# Editing a minibinder against a PadR family regulator

The target is a PadR family transcriptional regulator from Ilumatobacter.

Target sequence: MPKHHRHHRGPHGHGRKRARRGAVGRSILTLLAEQPMNGYELMAELDERSGGKWKPSSGSIYPALKRLEHRGFIAETANDDDTKPRYELTDEGRERLGEFNAEGDGTPPWEGEVSRHGEIRGAMAELVGPARQIGRFGSTDQVEAATAAIKETTAKLYQILTDGPTEETE

Starting binder sequence: NPIKALIIAYIIYILKSIIKIIDDINEIKKELKEGDGKDKQDLLDDLEDLQAELVSLAEEAAKELKEEIEDEQ

Predicted structure:
């Protein structure tokens, strides 16, 4: 077996795999290394840590918790009341987290590509709501003002694109 | 109509995100088929995560499209 591939790994397949895949599971392991949490607390913490840019749903978090538990990376903690159970890392979970951290650049999963994608989508959603309301119910003056704001924003976005790579488009 | 164009751009953005996820899902399926089984469980876990995200985005796109269809009527 070759022993020295760490410095010559291509960024194409490996980097794309790390940047997108496993972000939910990695985030759960990272947060549970700090303290035990339940699924609700994990969702709230990811929302807060990402500054609102990434808000994984219960449809993502709970299946991921079940898979991590099945693989032996997390376990339920003792619970003194009827609240939802919290999870903690097992020894294998800490080892798995260490493997993730060794492959990365030290950036938390919620600060990577998933956060950047959610940031743009979230900002667009925040803009679309008021714009739709003005389009439906606004006065002529409000529609004109909203239209001007949208056109100004569009011009700013084109300027941002122009400041980027100098590739020609077709 | 700049307001409608903004809303359509948002819908297109969601649809492009869906396409990226489908591409990733197809790559994972290919890796599962051609691989030596070394990372099989990791790939299956990633597949389930991507499938959950796909459903969430599809629901959002459907919601936004429904809103626009109703506005046209």
């Amino acid at each position: 077996m070759p022993k020295h591939h760490r410095h010559h790994r291509g960024p194409h397949g490996h980097g794309r795999k790390r940047a997108r895949r496993g972000a939910v599971g990695r985030s759960i392991l990272t947060l549970l290394a700090e303290q035990p949490m339940n699924g609700y607390e994990l969702m709230a913490e990811l929302d807060e840590r990402s500054g609102g840019k990434w808000k994984p749903s219960s449809g993502s978090i709970y299946p991921a918790l079940k898979r991590l538990e099945h693989r032996g990376f997390i376990a339920e903690t003792a619970n003194d009341d009827d609240t939802k159970p919290r999870y903690e890392l097992t020894d294998e979970g800490r080892e798995r987290l260490g493997e993730f951290n060794a492959e990365g650049d030290g950036t938390p999963p919620w600060e990577g590509e998933v956060s950047r994608h959610g940031e743009i989508r979230g900002a667009m959603a925040e803009l679309v709501g008021p714009a739709r309301q003005i389009g439906r119910f606004g006065s002529t003056d409000q529609v004109e003002a909203a239209t001007a704001a949208i056109k100004e924003t569009t011009a700013k976005l084109y300027q941002i694109l122009t400041d980027g790579p100098t590739e020609e488009t077709e | 109509n700049p307001i409608k164009a903004l809303i359509i751009a948002y819908i297109i953005y969601i649809l492009k995100s869906i396409i990226k996820i489908i591409d990733d899902i197809n790559e994972i399926k290919k890796e599962l088929k051609e691989g030596d089984g070394k990372d099989k469980q990791d790939l299956l876990d990633d597949l389930e995560d991507l499938q959950a995200e796909l459903v969430s985005l599809a629901e959002e796109a459907a919601k936004e499209l429904k809103e626009e269809i109703e506005d046209e009527q």

All structures and binding effects here are model predictions, so experiments might tell a different story.

## Step 1: Y10V

Is the Y10V variant predicted to retain less affinity than the starting design?

Result: Yes, it is predicted to retain less.

Y10, on the binder's first helix, rests against the target's M124, A125 and V128. Valine is hydrophobic too, but probably too short to cover this patch. The variant has no reliable pose to confirm that. The starting design remains the reference, the best design so far and the one each step builds on.

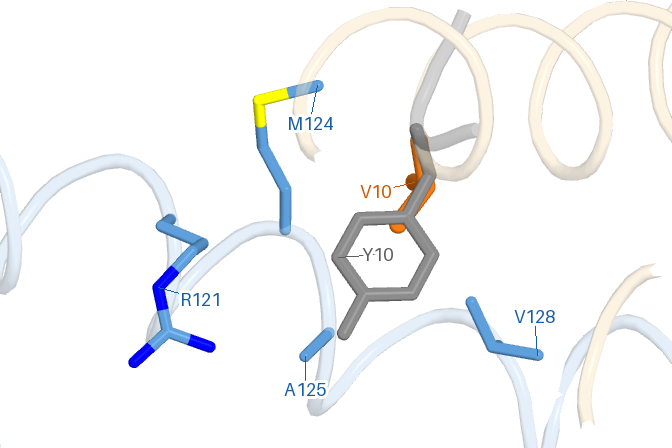
Y10V near target R121, M124, A125 and V128, with the old side chain gray, the new one orange and target residues blue. Dashes in these pictures mark polar contacts in a single prediction; some don't hold up in repeat predictions, and the text doesn't count them.

## Step 2: P2F

Should we expect P2F to boost binding?

Result: No, expect a decline.

Binder P2 sits at the start of the first helix, touching target T147 and I150. Compact proline suits a helix's first turn, and a phenyl ring may fit poorly here, though the variant's placement is uncertain. Proline stays.

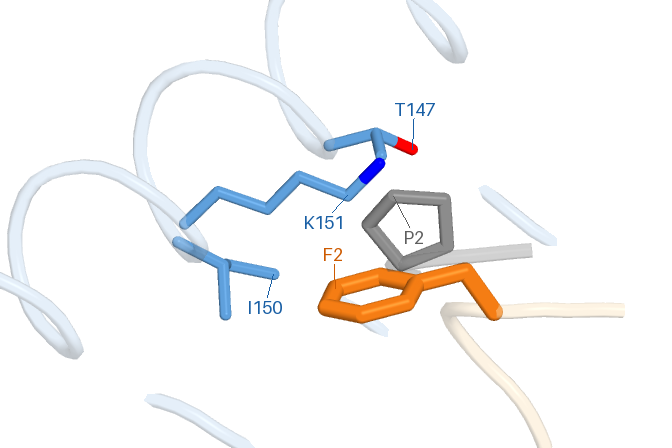
P2F beside target T147, I150 and K151.

## Step 3: L6R

Would you expect L6R to loosen the binder's hold?

Result: Yes, the predicted hold is far looser.

L6, on the first helix, nestles among the target's L127, V128 and I150. No dependable pose emerges with arginine, but burying a charge among those hydrophobic side chains would likely be costly. The reference is unchanged.

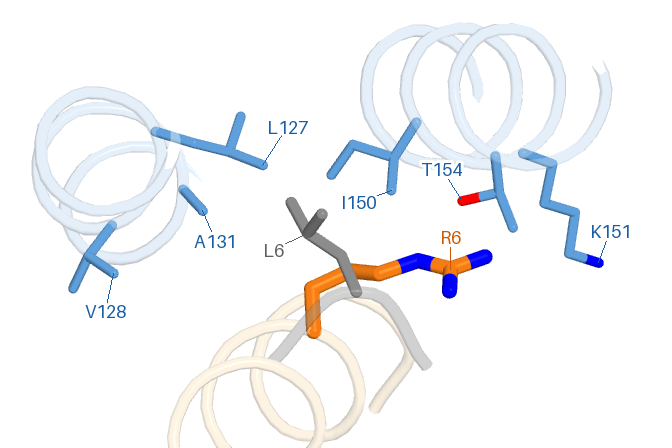
L6R with target L127, V128, A131, I150, K151 and T154.

## Step 4: D24F

Is D24F neutral as far as predicted binding goes?

Result: Yes, roughly neutral.

D24, on the first helix, forms a salt bridge with target R20, and phenylalanine lies against that same arginine instead. One contact may compensate for the other, or the site may matter little. The reference keeps aspartate.

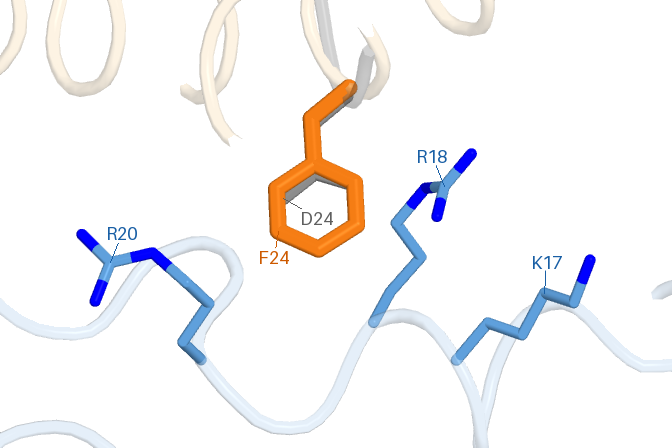
D24F near target K17, R18 and R20.

## Step 5: L57A

Does the L57A variant retain less modelled affinity than the reference?

Result: Yes, far less.

L57, on the binder's second helix, leans against target R121. Arginine has a hydrocarbon stretch that leucine can cover, and alanine probably cannot reach it. Lost support between the binder's helices is also possible, and there is no trustworthy pose to settle the matter. Leucine stays.

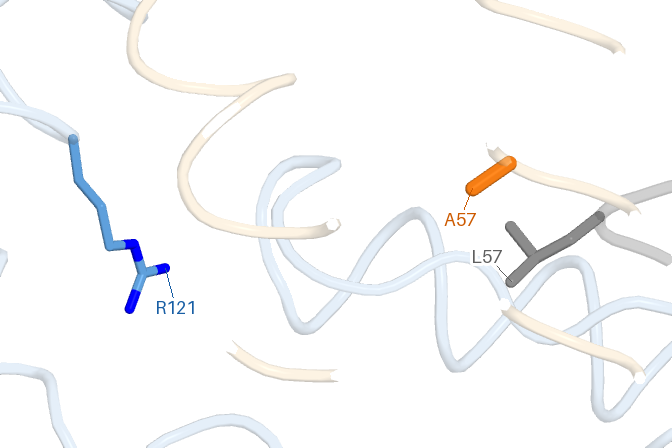
L57A beside target R121.

## Step 6: I7S, E27H and L43V

Should we expect I7S, E27H and L43V together to boost binding?

Result: No, expect a steep decline.

Binder I7 contacts target V128 and R132, while E27 on the first helix and L43 on the second only graze target R21. Trading isoleucine's hydrophobic bulk for a small polar serine is a plausible cause, but the replacements come together and the variant cannot be placed reliably. None is kept.

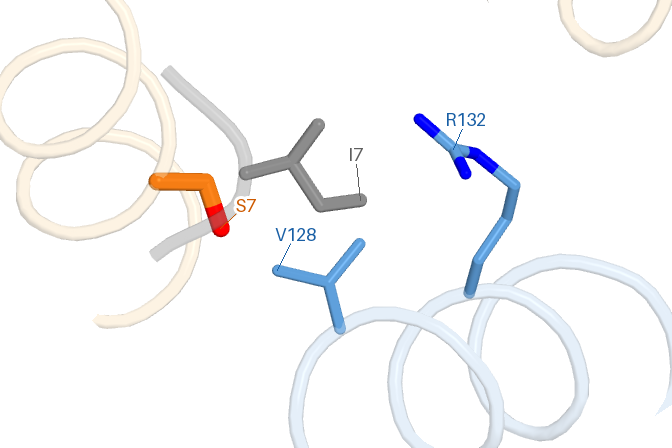
I7S near target V128 and R132, with the variant laid onto the earlier design's pose.

## Step 7: S17N

Would you expect S17N to loosen the hold?

Result: No, the predicted hold is about the same.

S17, on the first helix, has no consistent partner on the target, and asparagine only brushes target H117. Exchanging small polar residues seems to add little here, so serine stays.

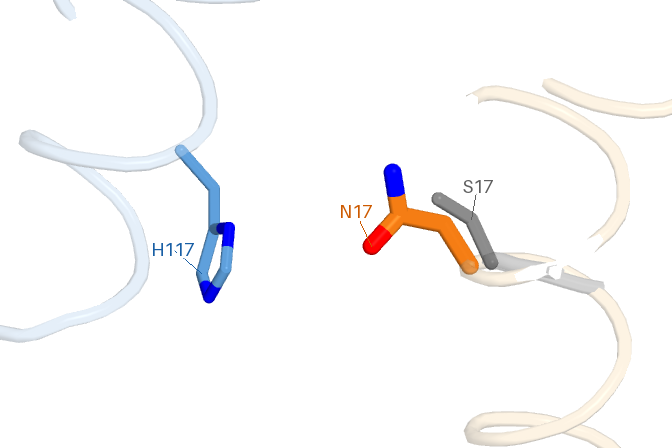
S17N beside target H117.

## Step 8: Y10F, Q41N and E48D

Is the combination of Y10F, Q41N and E48D neutral for predicted binding?

Result: No, it is predicted to be beneficial.

Binder F10 covers target M124, A125 and V128 as tyrosine did, suggesting that the ring matters more than the hydroxyl. On the second helix, Q41 simply rested against target R71, whereas N41 hydrogen-bonds to it and touches target F73. Binder D48 keeps glutamate's salt bridge to target R67, adds another to R71 and meets A64. The shorter side chains may fit this basic surface more closely.

The pose also shifts. Binder L44 reaches target R71, and binder D45 reaches target R96 and F100, while the first helix loses some contacts, including its E31 salt bridge to target R21. No single replacement can take the credit, and all three enter the new reference.

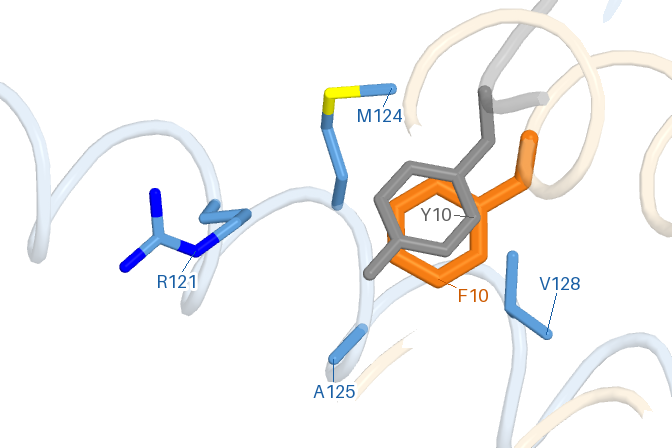
Y10F with target R121, M124, A125 and V128.

## Step 9: A52T

Does the A52T variant retain less computed affinity than the reference?

Result: Yes, it retains less.

A52, on the second helix, lightly touches target V24 and S60. Threonine settles against S60, but the pose shifts. Binder N41 loses a hydrogen bond to target R71 and binder D45 its salt bridge to target R96, although binder D42 gains one to R71. That rearrangement may cost more than it returns. Alanine stays.

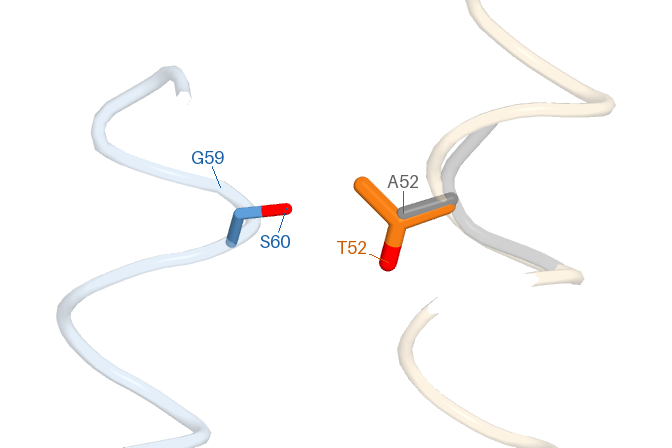
A52T near target G59 and S60, with the old binder laid onto the new pose.

## Step 10: L6Y

Should we expect L6Y to boost binding?

Result: No, expect essentially no change.

In the reference, binder L6 contacts target L127 and I150. Tyrosine lies against L127 and V128 and hydrogen-bonds to the backbone of target M124. Taken with L6R, this suggests that the site accepts a larger neutral side chain much more readily than a positive charge. Leucine is retained.

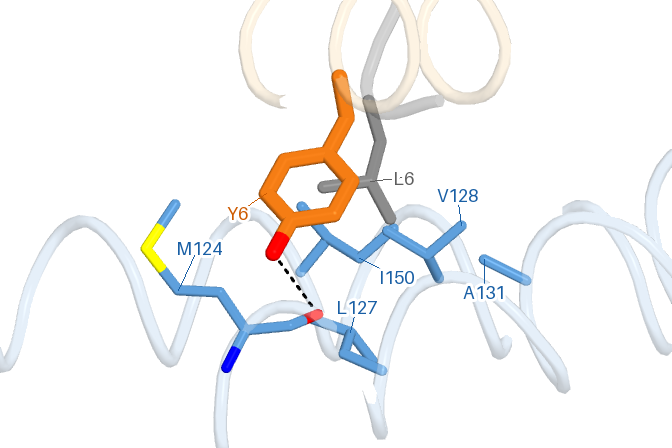
L6Y among target M124, L127, V128, A131 and I150.

## Step 11: D71W

Would you expect D71W to loosen the hold?

Result: Yes, the modelled hold loosens.

Binder D71, near the end of the second helix, forms a salt bridge with target R136. Tryptophan spreads over target R132, G135 and R136 but cannot form that bridge, and binder E67 loses its own bridge to R136. Charge pairing appears more valuable here than extra surface. Aspartate stays.

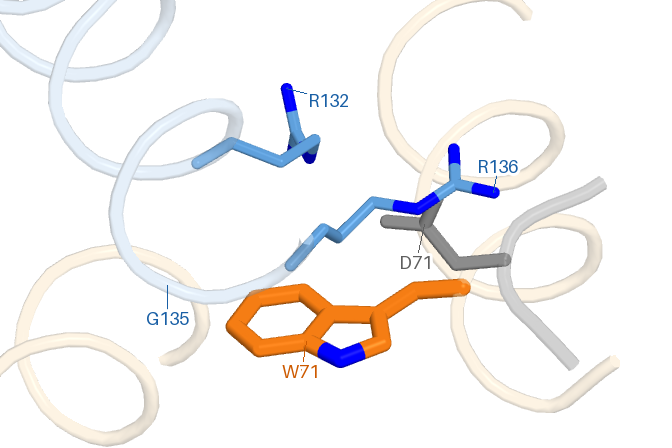
D71W beside target R132, G135 and R136.

## Step 12: N41T, D42N and L50F

Are N41T, D42N and L50F together neutral for predicted binding?

Result: No, they are predicted to be highly detrimental.

All lie on the second helix. Binder N41 hydrogen-bonds to target R71, binder D42 pairs with target R96, and binder L50 skims target R20. Disturbing the hydrogen bonding while removing a negative charge could explain the drop, but no convincing pose emerges, and the added ring may also contribute. The reference stands.

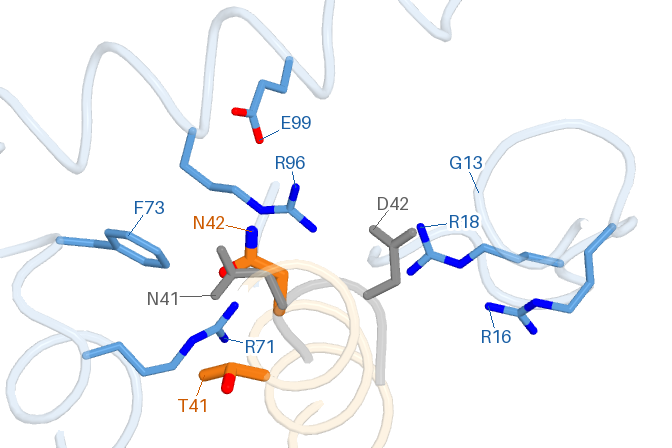
D42N and N41T with target G13, R16, R18, R71, F73, R96 and E99, the variant laid onto the earlier design's pose.

## Step 13: S56E

Does the S56E variant retain less predicted affinity than the reference?

Result: No, it is predicted to have more.

S56, on the second helix, scarcely reaches target R121. Glutamate extends to target P56 and S60, hydrogen-bonding with S60 and with both the side chain and backbone of target S57. Its length and ability to accept hydrogen bonds probably suit this loop and the adjoining helix. Nearby, binder Q51 gains contact with target R67, and binder A52 with target V24. S56E joins the reference.

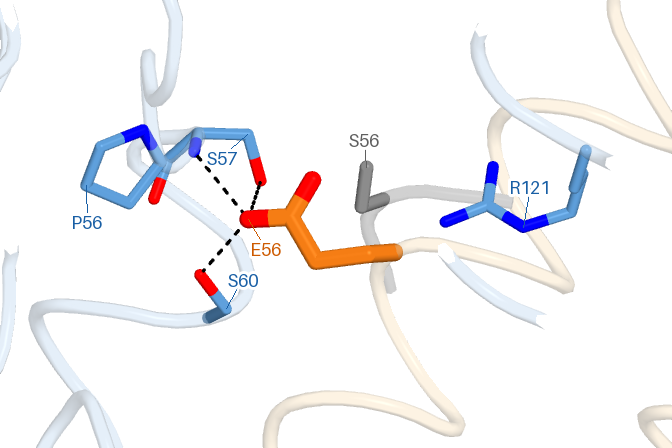
S56E with target P56, S57, S60 and R121.

## Step 14: L50V, A52L and E56P

Should we expect L50V, A52L and E56P together to boost binding?

Result: No, expect a large decline.

Binder L50 is barely in contact with target R20, binder A52 sits against target V24, and binder E56 hydrogen-bonds to target S57 and S60. Proline cannot make those side-chain bonds and may kink the second helix, while leucine may crowd position 52. The variant's pose is unresolved, and these effects cannot be separated. All three are dropped.

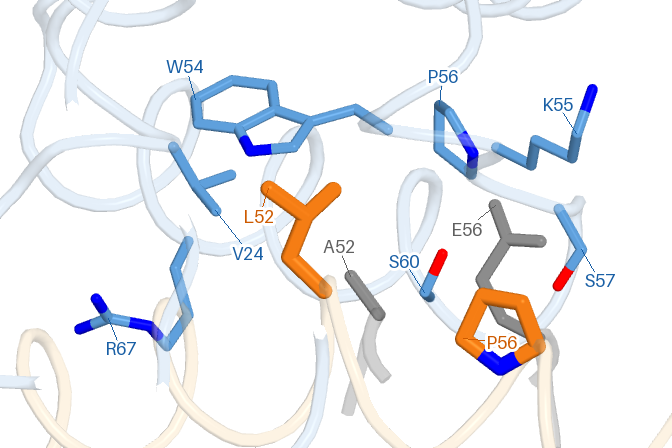
E56P and A52L near target V24, W54, K55, P56, S57, S60 and R67.

## Step 15: A52V

Would you expect A52V to loosen the hold?

Result: No, it is predicted to tighten it.

Binder V52 keeps alanine's contact with target V24 and adds target S60. Elsewhere, binder S17 gains a hydrogen bond to target R121, while some contacts lapse, including that of binder E56 with target P56.

A little more hydrophobic bulk seems to fill this spot. Similarly shaped threonine may have suffered from its polar hydroxyl, but it was tried before S56E, so the comparison is imperfect. A52V is kept.

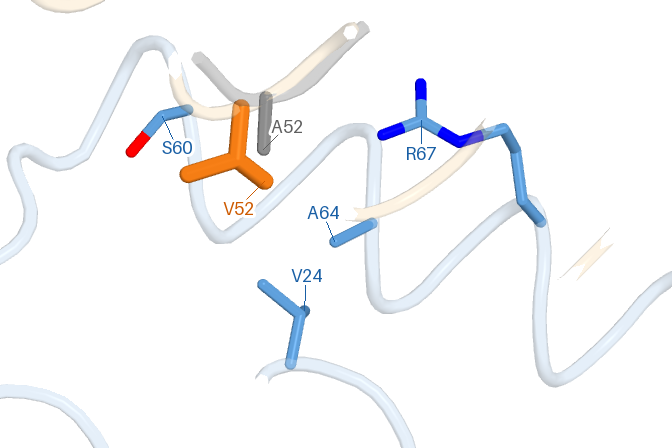
A52V among target V24, S60, A64 and R67.

## The resulting design

The best design carries Y10F, Q41N, E48D, A52V and S56E. It is predicted to bind far better than the start, with a confidently modelled interface.

Final binder sequence: NPIKALIIAFIIYILKSIIKIIDDINEIKKELKEGDGKDKNDLLDDLDDLQVELVELAEEAAKELKEEIEDEQ

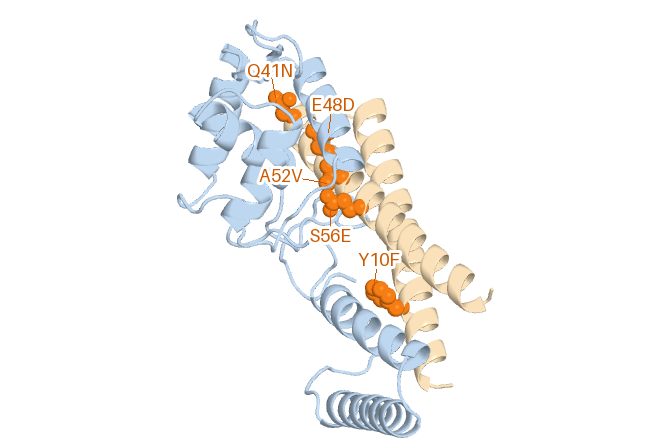
The whole final complex, with the target pale blue, the binder pale orange and side chains that differ from the start as orange spheres.

## What this target wants from a binder

On the binder's first helix, the predictions favor hydrophobic coverage of target M124, A125, L127, V128 and I150: an aromatic ring at position 10, and leucine or tyrosine at 6. Proline at 2 and probably isoleucine at 7 are also worth keeping.

On the second helix, they favor acids facing the target's arginines. Binder D42, D45 and D48 meet the cluster of target R67, R71 and R96, alongside hydrogen bonding from binder N41. Binder E64, E67, E68 and D71 meet target R132 and R136. Between these groups, the preferred residues are valine at 52, a hydrogen-bonding glutamate at 56 and leucine at 57.

The predictions argue against a bulky ring at binder position 2 or 71, a positive charge at 6, small side chains at 10 or 57, and threonine at 52. Serine at 7, loss of the charge at 42 and proline at 56 also look risky, though each was tried only alongside other replacements.